# Designing a minibinder for a *Puccinia triticina* peptidase A2 domain-containing protein

Target sequence: MTPPTPKRETKRIIVQLDLNGTLVRAMIYTGSELDLITENAAKRAGLRQQTLAKPIAVRLALRGRSMDWVILCHFVTATLHDPTSGLAFDDVPLRIGHIDGDYDLIIGTDFLERFDLSPSILHRLLHCNQTQIDIYDYRVNESS

Starting binder, 68 residues: GPEYKGLVTVEVIDWEGREYTFNIRVWKVDGRHYFVFESPERERLAREVLGADNTSLLYFLIAQFVDQ

Predicted complex (target, then binder):
């Protein structure tokens, strides 16, 4: 069995955003259309869970190990903004899910397209084409 | 190099109670997970049953599961 040919791994862009008054770390991931938030981050921000009309249940198994059924039905709606510039993103639906890593949110292509944001891998930033505001990866100032 | 994480069986029950089973081979390459269905036909069916958003969420769930 031949492994898939991987896409070239891009450097990650992780921005720090204000989520309804709570600072969170958001990883920019163009491999997903979905915008995702952890349950913990949603709770910290005081966001009320909402339920999709058409829930789907999934259960995974690998080598005799299985997980309990998981219902894919929960999301929150939130306002995000860049605390440095004040650039705001209103009425953002975020699906609740699990994220491995040092970040609370995954921003996918739905968000990037909706708010006309262009990621710059070289400069580790998101460029807003409507305002010309740049949102930098939180680590950029640490290396200067 | 590439790391084969295994063959994950995904059971799905949609909102109308219809049941589906998908088998997905999972690889991890340079820290990124890749998901290979049995065929393009099965992949198309899974996307139709789940929709784009739930397919993405499923992939995150599978990645967590195989790394445990």
């Amino acid at each position: 069995m031949t492994p898939p040919t991987p896409k070239r791994e891009t450097k990650r862009i992780i921005v720090q955003l204000d989520l309804n008054g709570t600072l969170v770390r958001a990883m920019i991931y163009t491999g997903s259309e979905l915008d995702l938030i952890t349950e913990n981050a949603a709770k910290r921000a005081g966001l009320r869970q909402q339920t999709l009309a058409k829930p789907i249940a999934v259960r995974l198994a690998l080598r005799g190990r299985s997980m309990d059924w998981v219902i894919l039905c929960h999301f929150v709606t939130a306002t995000l903004h860049d605390p440095t510039s004040g650039l705001a993103f209103d009425d953002v639906p975020l699906r609740i899910g699990h994220i491995d890593g040092d970040y609370d949110l995954i921003i996918g292509t739905d968000f990037l397209e909706r708010f006309d944001l262009s990621p710059s891998i070289l400069h580790r930033l998101l460029h807003c084409n409507q305002t010309q505001i740049d949102i930098y990866d939180y680590r950029v100032n640490e290396s200067s | 190099g590439p790391e084969y994480k295994g063959l994950v069986t995904v059971e799905v029950i949609d909102w109308e109670g219809r049941e589906y089973t998908f088998n997905i081979r999972v690889w991890k390459v340079d820290g990124r997970h890749y998901f290979v269905f049995e065929s393009p036909e099965r992949e198309r069916l899974a996307r139709e049953v789940l929709g784009a958003d739930n397919t993405s969420l499923l992939y995150f769930l599978i990645a967590q599961f195989v790394d445990q």

The structures and binding effects described here, however plausible, are computed rather than measured.

## 1. Binder position 64

Assessed by prediction, the mutant with Q to H at position 64 outperforms the starting binder. Q64, in the second helix, packs against target H98. Histidine keeps that contact and adds a hydrogen bond to target D100, which probably outweighs the lost bond between binder Q68 and target R65. This mutant becomes the working design.

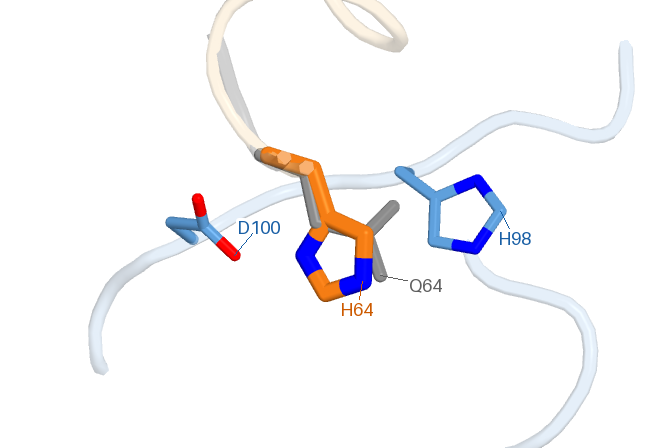
Q to H at position 64, with the old side chain in gray, the new one in orange and target H98 and D100 in blue. Dashes in these pictures mark polar contacts in a single prediction; a bond that most other predictions lack is treated as absent in the text.

## 2. Binder position 8

For V to K at position 8, the predicted consequence is a large loss of binding. V8, in the first strand, rests against target L60. With lysine, the complex cannot be modelled reliably, so its contacts are unknown. A long, charged side chain presumably suits this hydrophobic spot poorly, and valine stays.

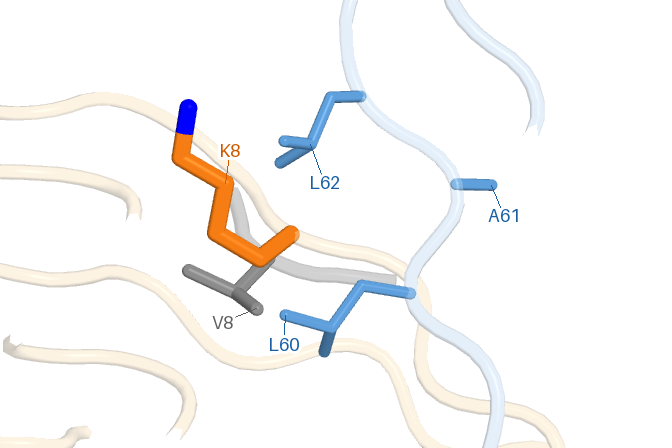
V to K at position 8, near target L60, A61 and L62.

## 3. Binder position 12

If we change V to A at position 12, predicted binding drops sharply. Both side chains only graze target I56, A57 and V58, so direct contacts do not explain the result. Valine favors strand structure more than alanine does and fills more space, so it may support the binder's first strand. It is retained.

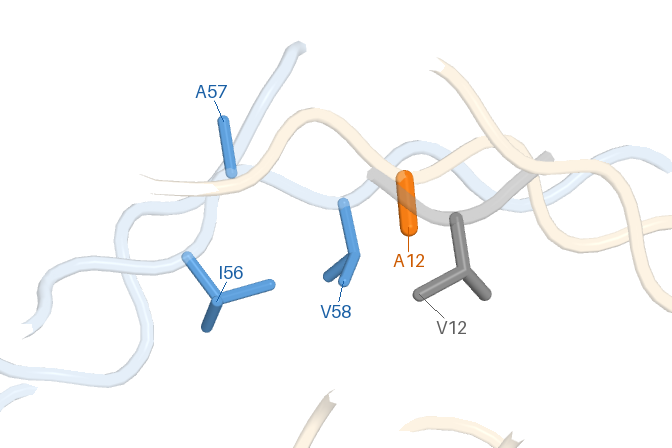
V to A at position 12, beside target I56, A57 and V58.

## 4. Binder position 29

The takeaway for V to I at position 29 is that predicted binding improves. V29, in the second strand, touches target P6, while isoleucine, one carbon larger, reaches P4 as well. Binder V36 also meets target P4, and binder S56 gains a hydrogen bond to target S32. Fuller packing against the nonpolar proline rings is a likely cause. The working design now carries H64 and I29.

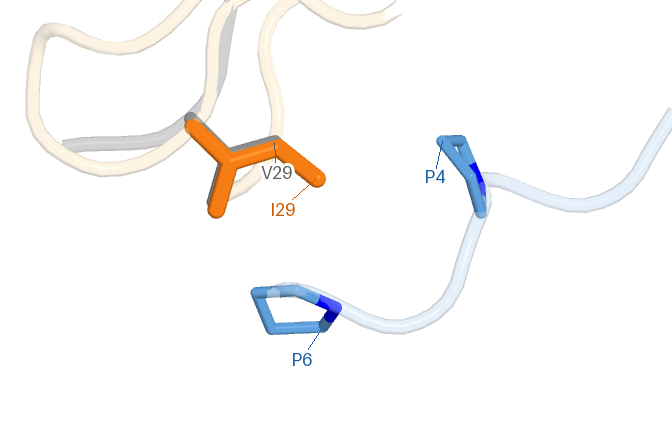
V to I at position 29, with target P4 and P6.

## 5. Binder position 27

With Y in place of W at position 27, the binder is predicted to underperform the working design. W27, in the second strand, lies across target M1, T2, P3 and P4, whereas tyrosine reaches only P3. Binder P2, Y4 and I29 also lose contacts with this tail. Tryptophan's broad double ring seems better able to hold the segment, and it stays.

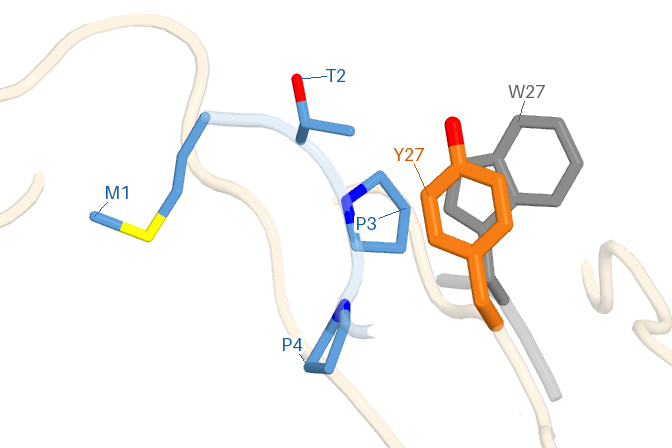
W to Y at position 27, along target residues M1 to P4.

## 6. Binder position 27

Changing W to F at position 27 brings a predicted loss in complex formation. Phenylalanine keeps none of tryptophan's four contacts consistently, and binder P2, Y4 and R25 lose their hold on the target's tail. Both single-ring replacements fall short, suggesting that ring size matters beyond aromatic character. W27 remains.

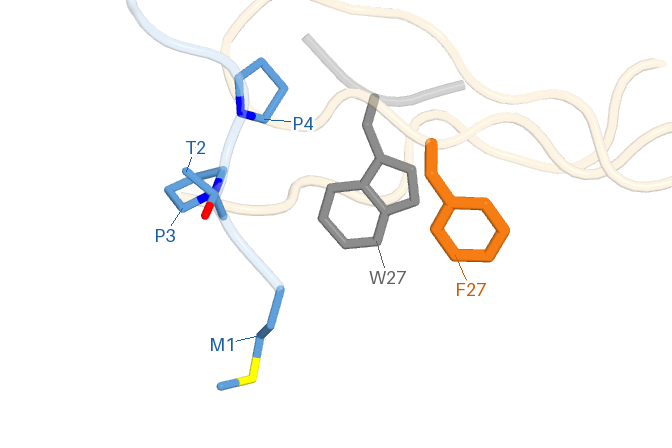
W to F at position 27, with target M1, T2, P3 and P4.

## 7. Binder position 53

If we mutate D to V at position 53, modelled binding falls steeply. D53, early in the second helix, touches target L34 and lies near the like-charged D110. Valine removes that apparent repulsion and packs on both L34 and R95 of the target, so the local contacts do not account for the loss. Perhaps a side chain branched next to the backbone disturbs this end of the helix. Aspartate is kept.

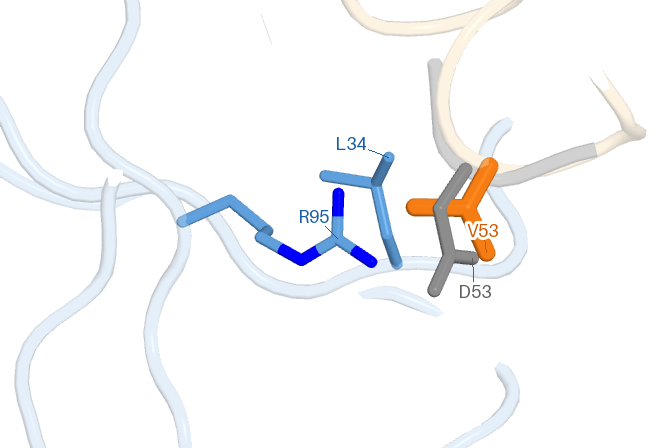
D to V at position 53, near target L34 and R95.

## 8. Binder position 15

The result for W to E at position 15 is that predicted binding deteriorates greatly. W15, in the loop after the first strand, packs on target K54 and P55 and forms a backbone hydrogen bond with P55. Glutamate keeps only the K54 contact, and binder L50 parts from target I56. A charge complementary to lysine apparently cannot replace the large ring, so W15 stays.

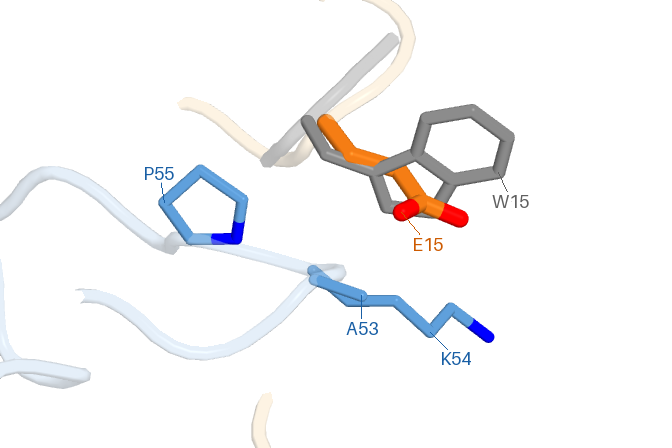
W to E at position 15, beside target K54 and P55.

## 9. Binder position 11

In the prediction, the mutant with E to Q at position 11 performs like the working design. E11, in the first strand, forms a salt bridge with target R59. Glutamine substitutes a hydrogen bond while preserving the backbone bond to R59 and the packing on target R59 and W69. The charge therefore seems dispensable, but with no gain, E11 is retained.

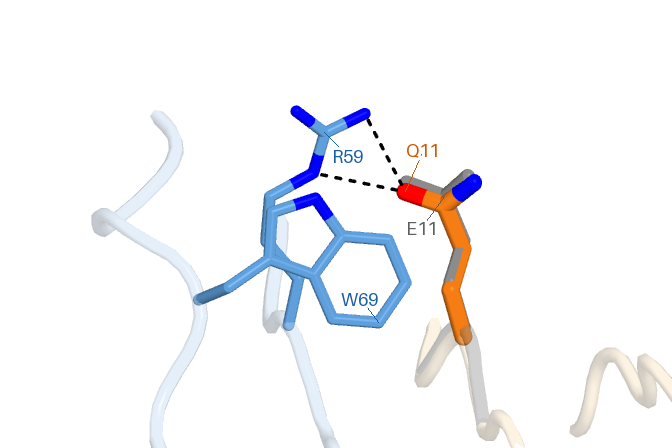
E to Q at position 11, with target R59 and W69.

## 10. Binder position 25

For R to Q at position 25, the predicted consequence is essentially no difference in binding. Both side chains extend from the second strand to touch target M1. That contact probably needs only their carbon stems, leaving the charge unimportant. The working design keeps R25.

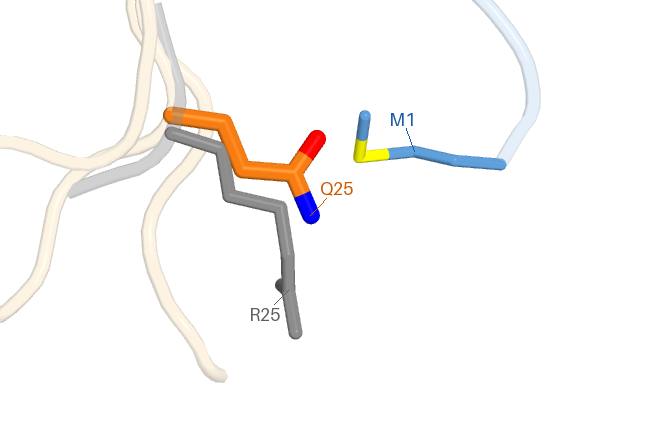
R to Q at position 25, next to target M1.

## 11. Binder position 64

If we change H to E at position 64, predicted binding goes down markedly. Histidine packs on target H98 and D100 and hydrogen bonds to D100. Glutamate packs on and bonds to H98 but loses D100 entirely. Two carboxylates tend to repel, which may explain why the new bond fails to compensate. H64 stays.

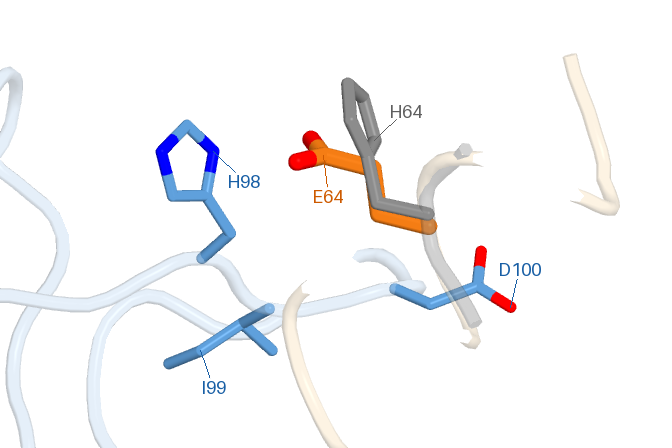
H to E at position 64, near target H98, I99 and D100.

## 12. Binder position 65

The takeaway for F to E at position 65 is that predicted binding weakens. F65, late in the second helix, nestles among target L60, A61, L62, R65, S66 and M67, with a backbone hydrogen bond to R65. Glutamate keeps only L60 and M67, and binder L61 loses target M67. This partly hydrophobic loop appears to prefer a ring to a charge, so F65 is kept.

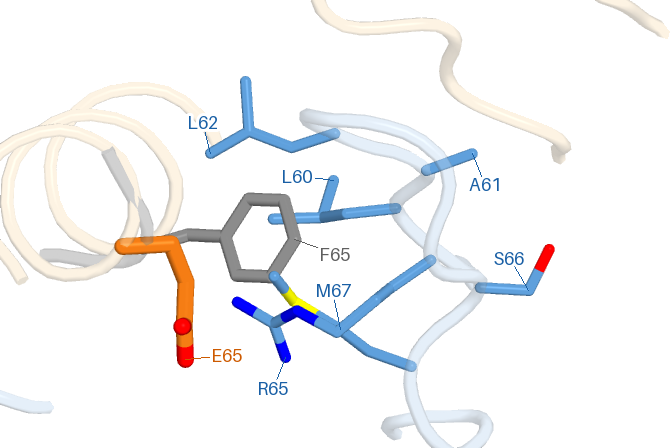
F to E at position 65, among target L60, A61, L62, R65, S66 and M67.

## 13. Binder position 58

With F in place of L at position 58, the binder is predicted to perform far below the working design. Both side chains pack from the second helix onto target V58, but in the mutant, binder L50 loses target I56 and binder S56 loses target L34. The bulkier, more rigid ring may shift its neighbors out of place. Leucine stays.

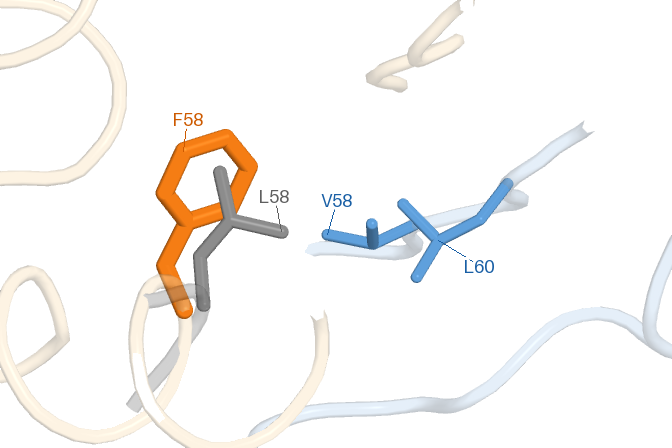
L to F at position 58, with target V58 and L60.

## 14. Binder position 49

Changing V to T at position 49 brings a large predicted loss of binding. V49, in the first helix, only brushes target I56, and threonine makes no lasting contact. Binder L50 and N54 also lose target I56 and L72, respectively. Threonine is similar in shape but trades a methyl for a hydroxyl, so this position may need to be nonpolar to support its neighbors. V49 remains.

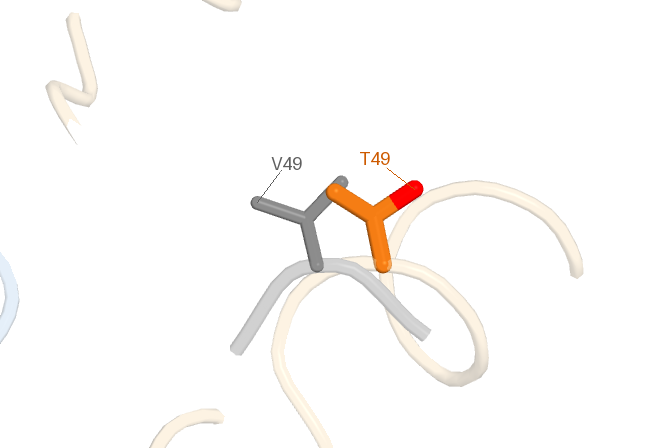
V to T at position 49, with no target residue close enough to be drawn.

## 15. Binder position 54

If we mutate N to L at position 54, expected binding declines sharply. N54, in the second helix, packs on target L72 and hydrogen bonds to target R95. Leucine keeps L72 and adds target I56, but its side chain cannot hydrogen bond. The bond between binder S56 and target S32 also disappears. These polar links seem worth more than the extra packing, and N54 is retained.

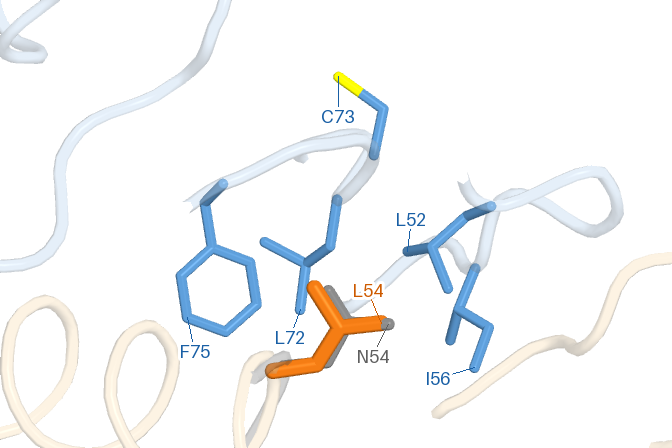
N to L at position 54, with the old binder overlaid on the new pose near target I56 and L72.

## 16. Binder position 64

The result for H to Q at position 64 is that predicted binding deteriorates. This reversal of the first mutation, now with I29 present, preserves packing on target H98 but gives up the packing and hydrogen bond with target D100. Of the three residues tried here, only histidine engages D100, which supports that interaction as the source of its advantage. H64 stays.

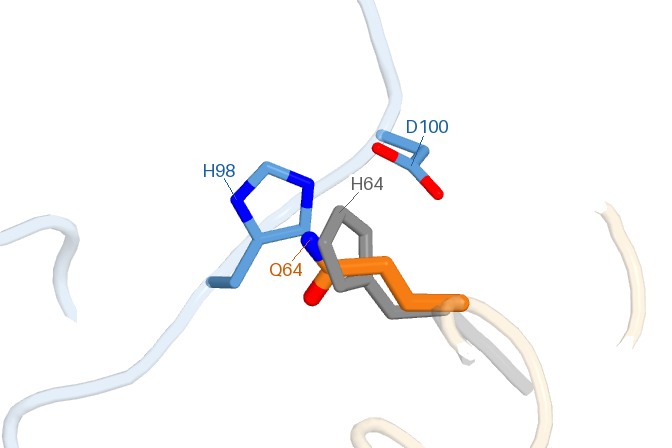
H to Q at position 64, beside target H98 and D100.

## 17. Binder position 53

As modelled, the mutant with D to I at position 53 greatly underperforms the working design. Like valine, isoleucine removes the charge near target D110 and packs on target L34 and R95. However, binder N54 loses its bond to R95, and binder S56 and L57 lose L34. Both replacements are nonpolar and branched next to the backbone, and either property might unsettle the helix. D53 is kept.

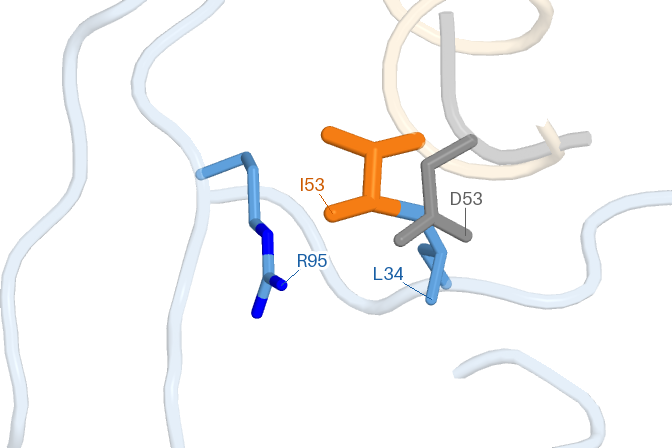
D to I at position 53, with target L34 and R95.

## 18. Binder position 34

For Y to K at position 34, the predicted consequence is a large loss of binding. Y34, in the third strand, packs on target P4 and P6 and hydrogen bonds to the backbone of target K7. Lysine holds none of these steadily, and binder P2, Y4 and R25 also release the tail. Tyrosine probably anchors this segment by combining a flat ring with a hydroxyl, and it stays.

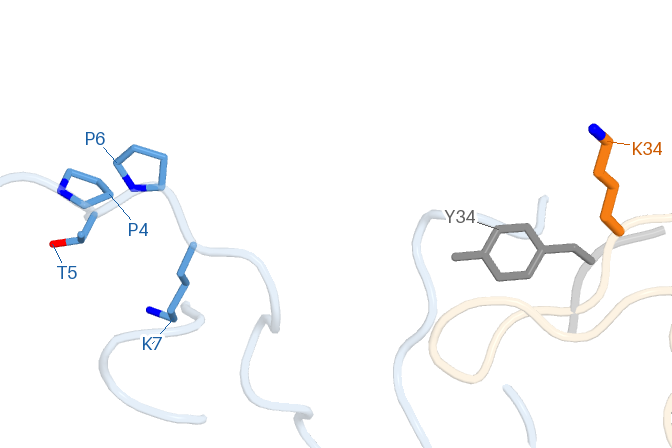
Y to K at position 34, along target P4, T5, P6 and K7.

## What the predictions favor

The best design is mutant 4, which carries Q to H at position 64 and V to I at position 29. It has a confidently modelled interface and is predicted to bind far better than the starting binder.

Final sequence: GPEYKGLVTVEVIDWEGREYTFNIRVWKIDGRHYFVFESPERERLAREVLGADNTSLLYFLIAHFVDQ

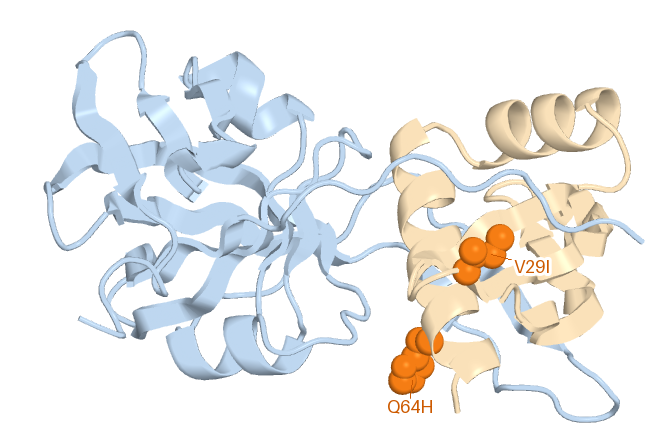
The whole final complex, with the target in pale blue, the binder in pale orange and the mutated side chains at positions 29 and 64 as orange spheres.

Against the target's proline-rich N-terminal tail, the predictions favor broad rings and close nonpolar packing from binder W27, I29 and Y34. Along target P55 to A61, they favor backbone hydrogen bonds from binder positions 9, 11, 13 and 15, with valine at 8 and tryptophan at 15. Glutamine is tolerated at binder positions 11 and 25, where charge appears optional.

In the binder's second helix, the preferred residues are leucine at 58 against target V58, phenylalanine at 65 in the target's L60 to M67 loop, asparagine at 54 for target R95 and histidine at 64 for target D100. Binder F60 and L61 also pack extensively, though neither is tested.

The predictions argue against charged replacements at binder positions 8, 15, 34 and 65, an acid at 64, smaller rings at 27 and a ring at 58. They also disfavor replacing binder D53 or N54 with the nonpolar residues tried, even though these add contacts. Finally, they favor leaving binder V12 and V49 in place, since side chains that hardly meet the target may still support those that do.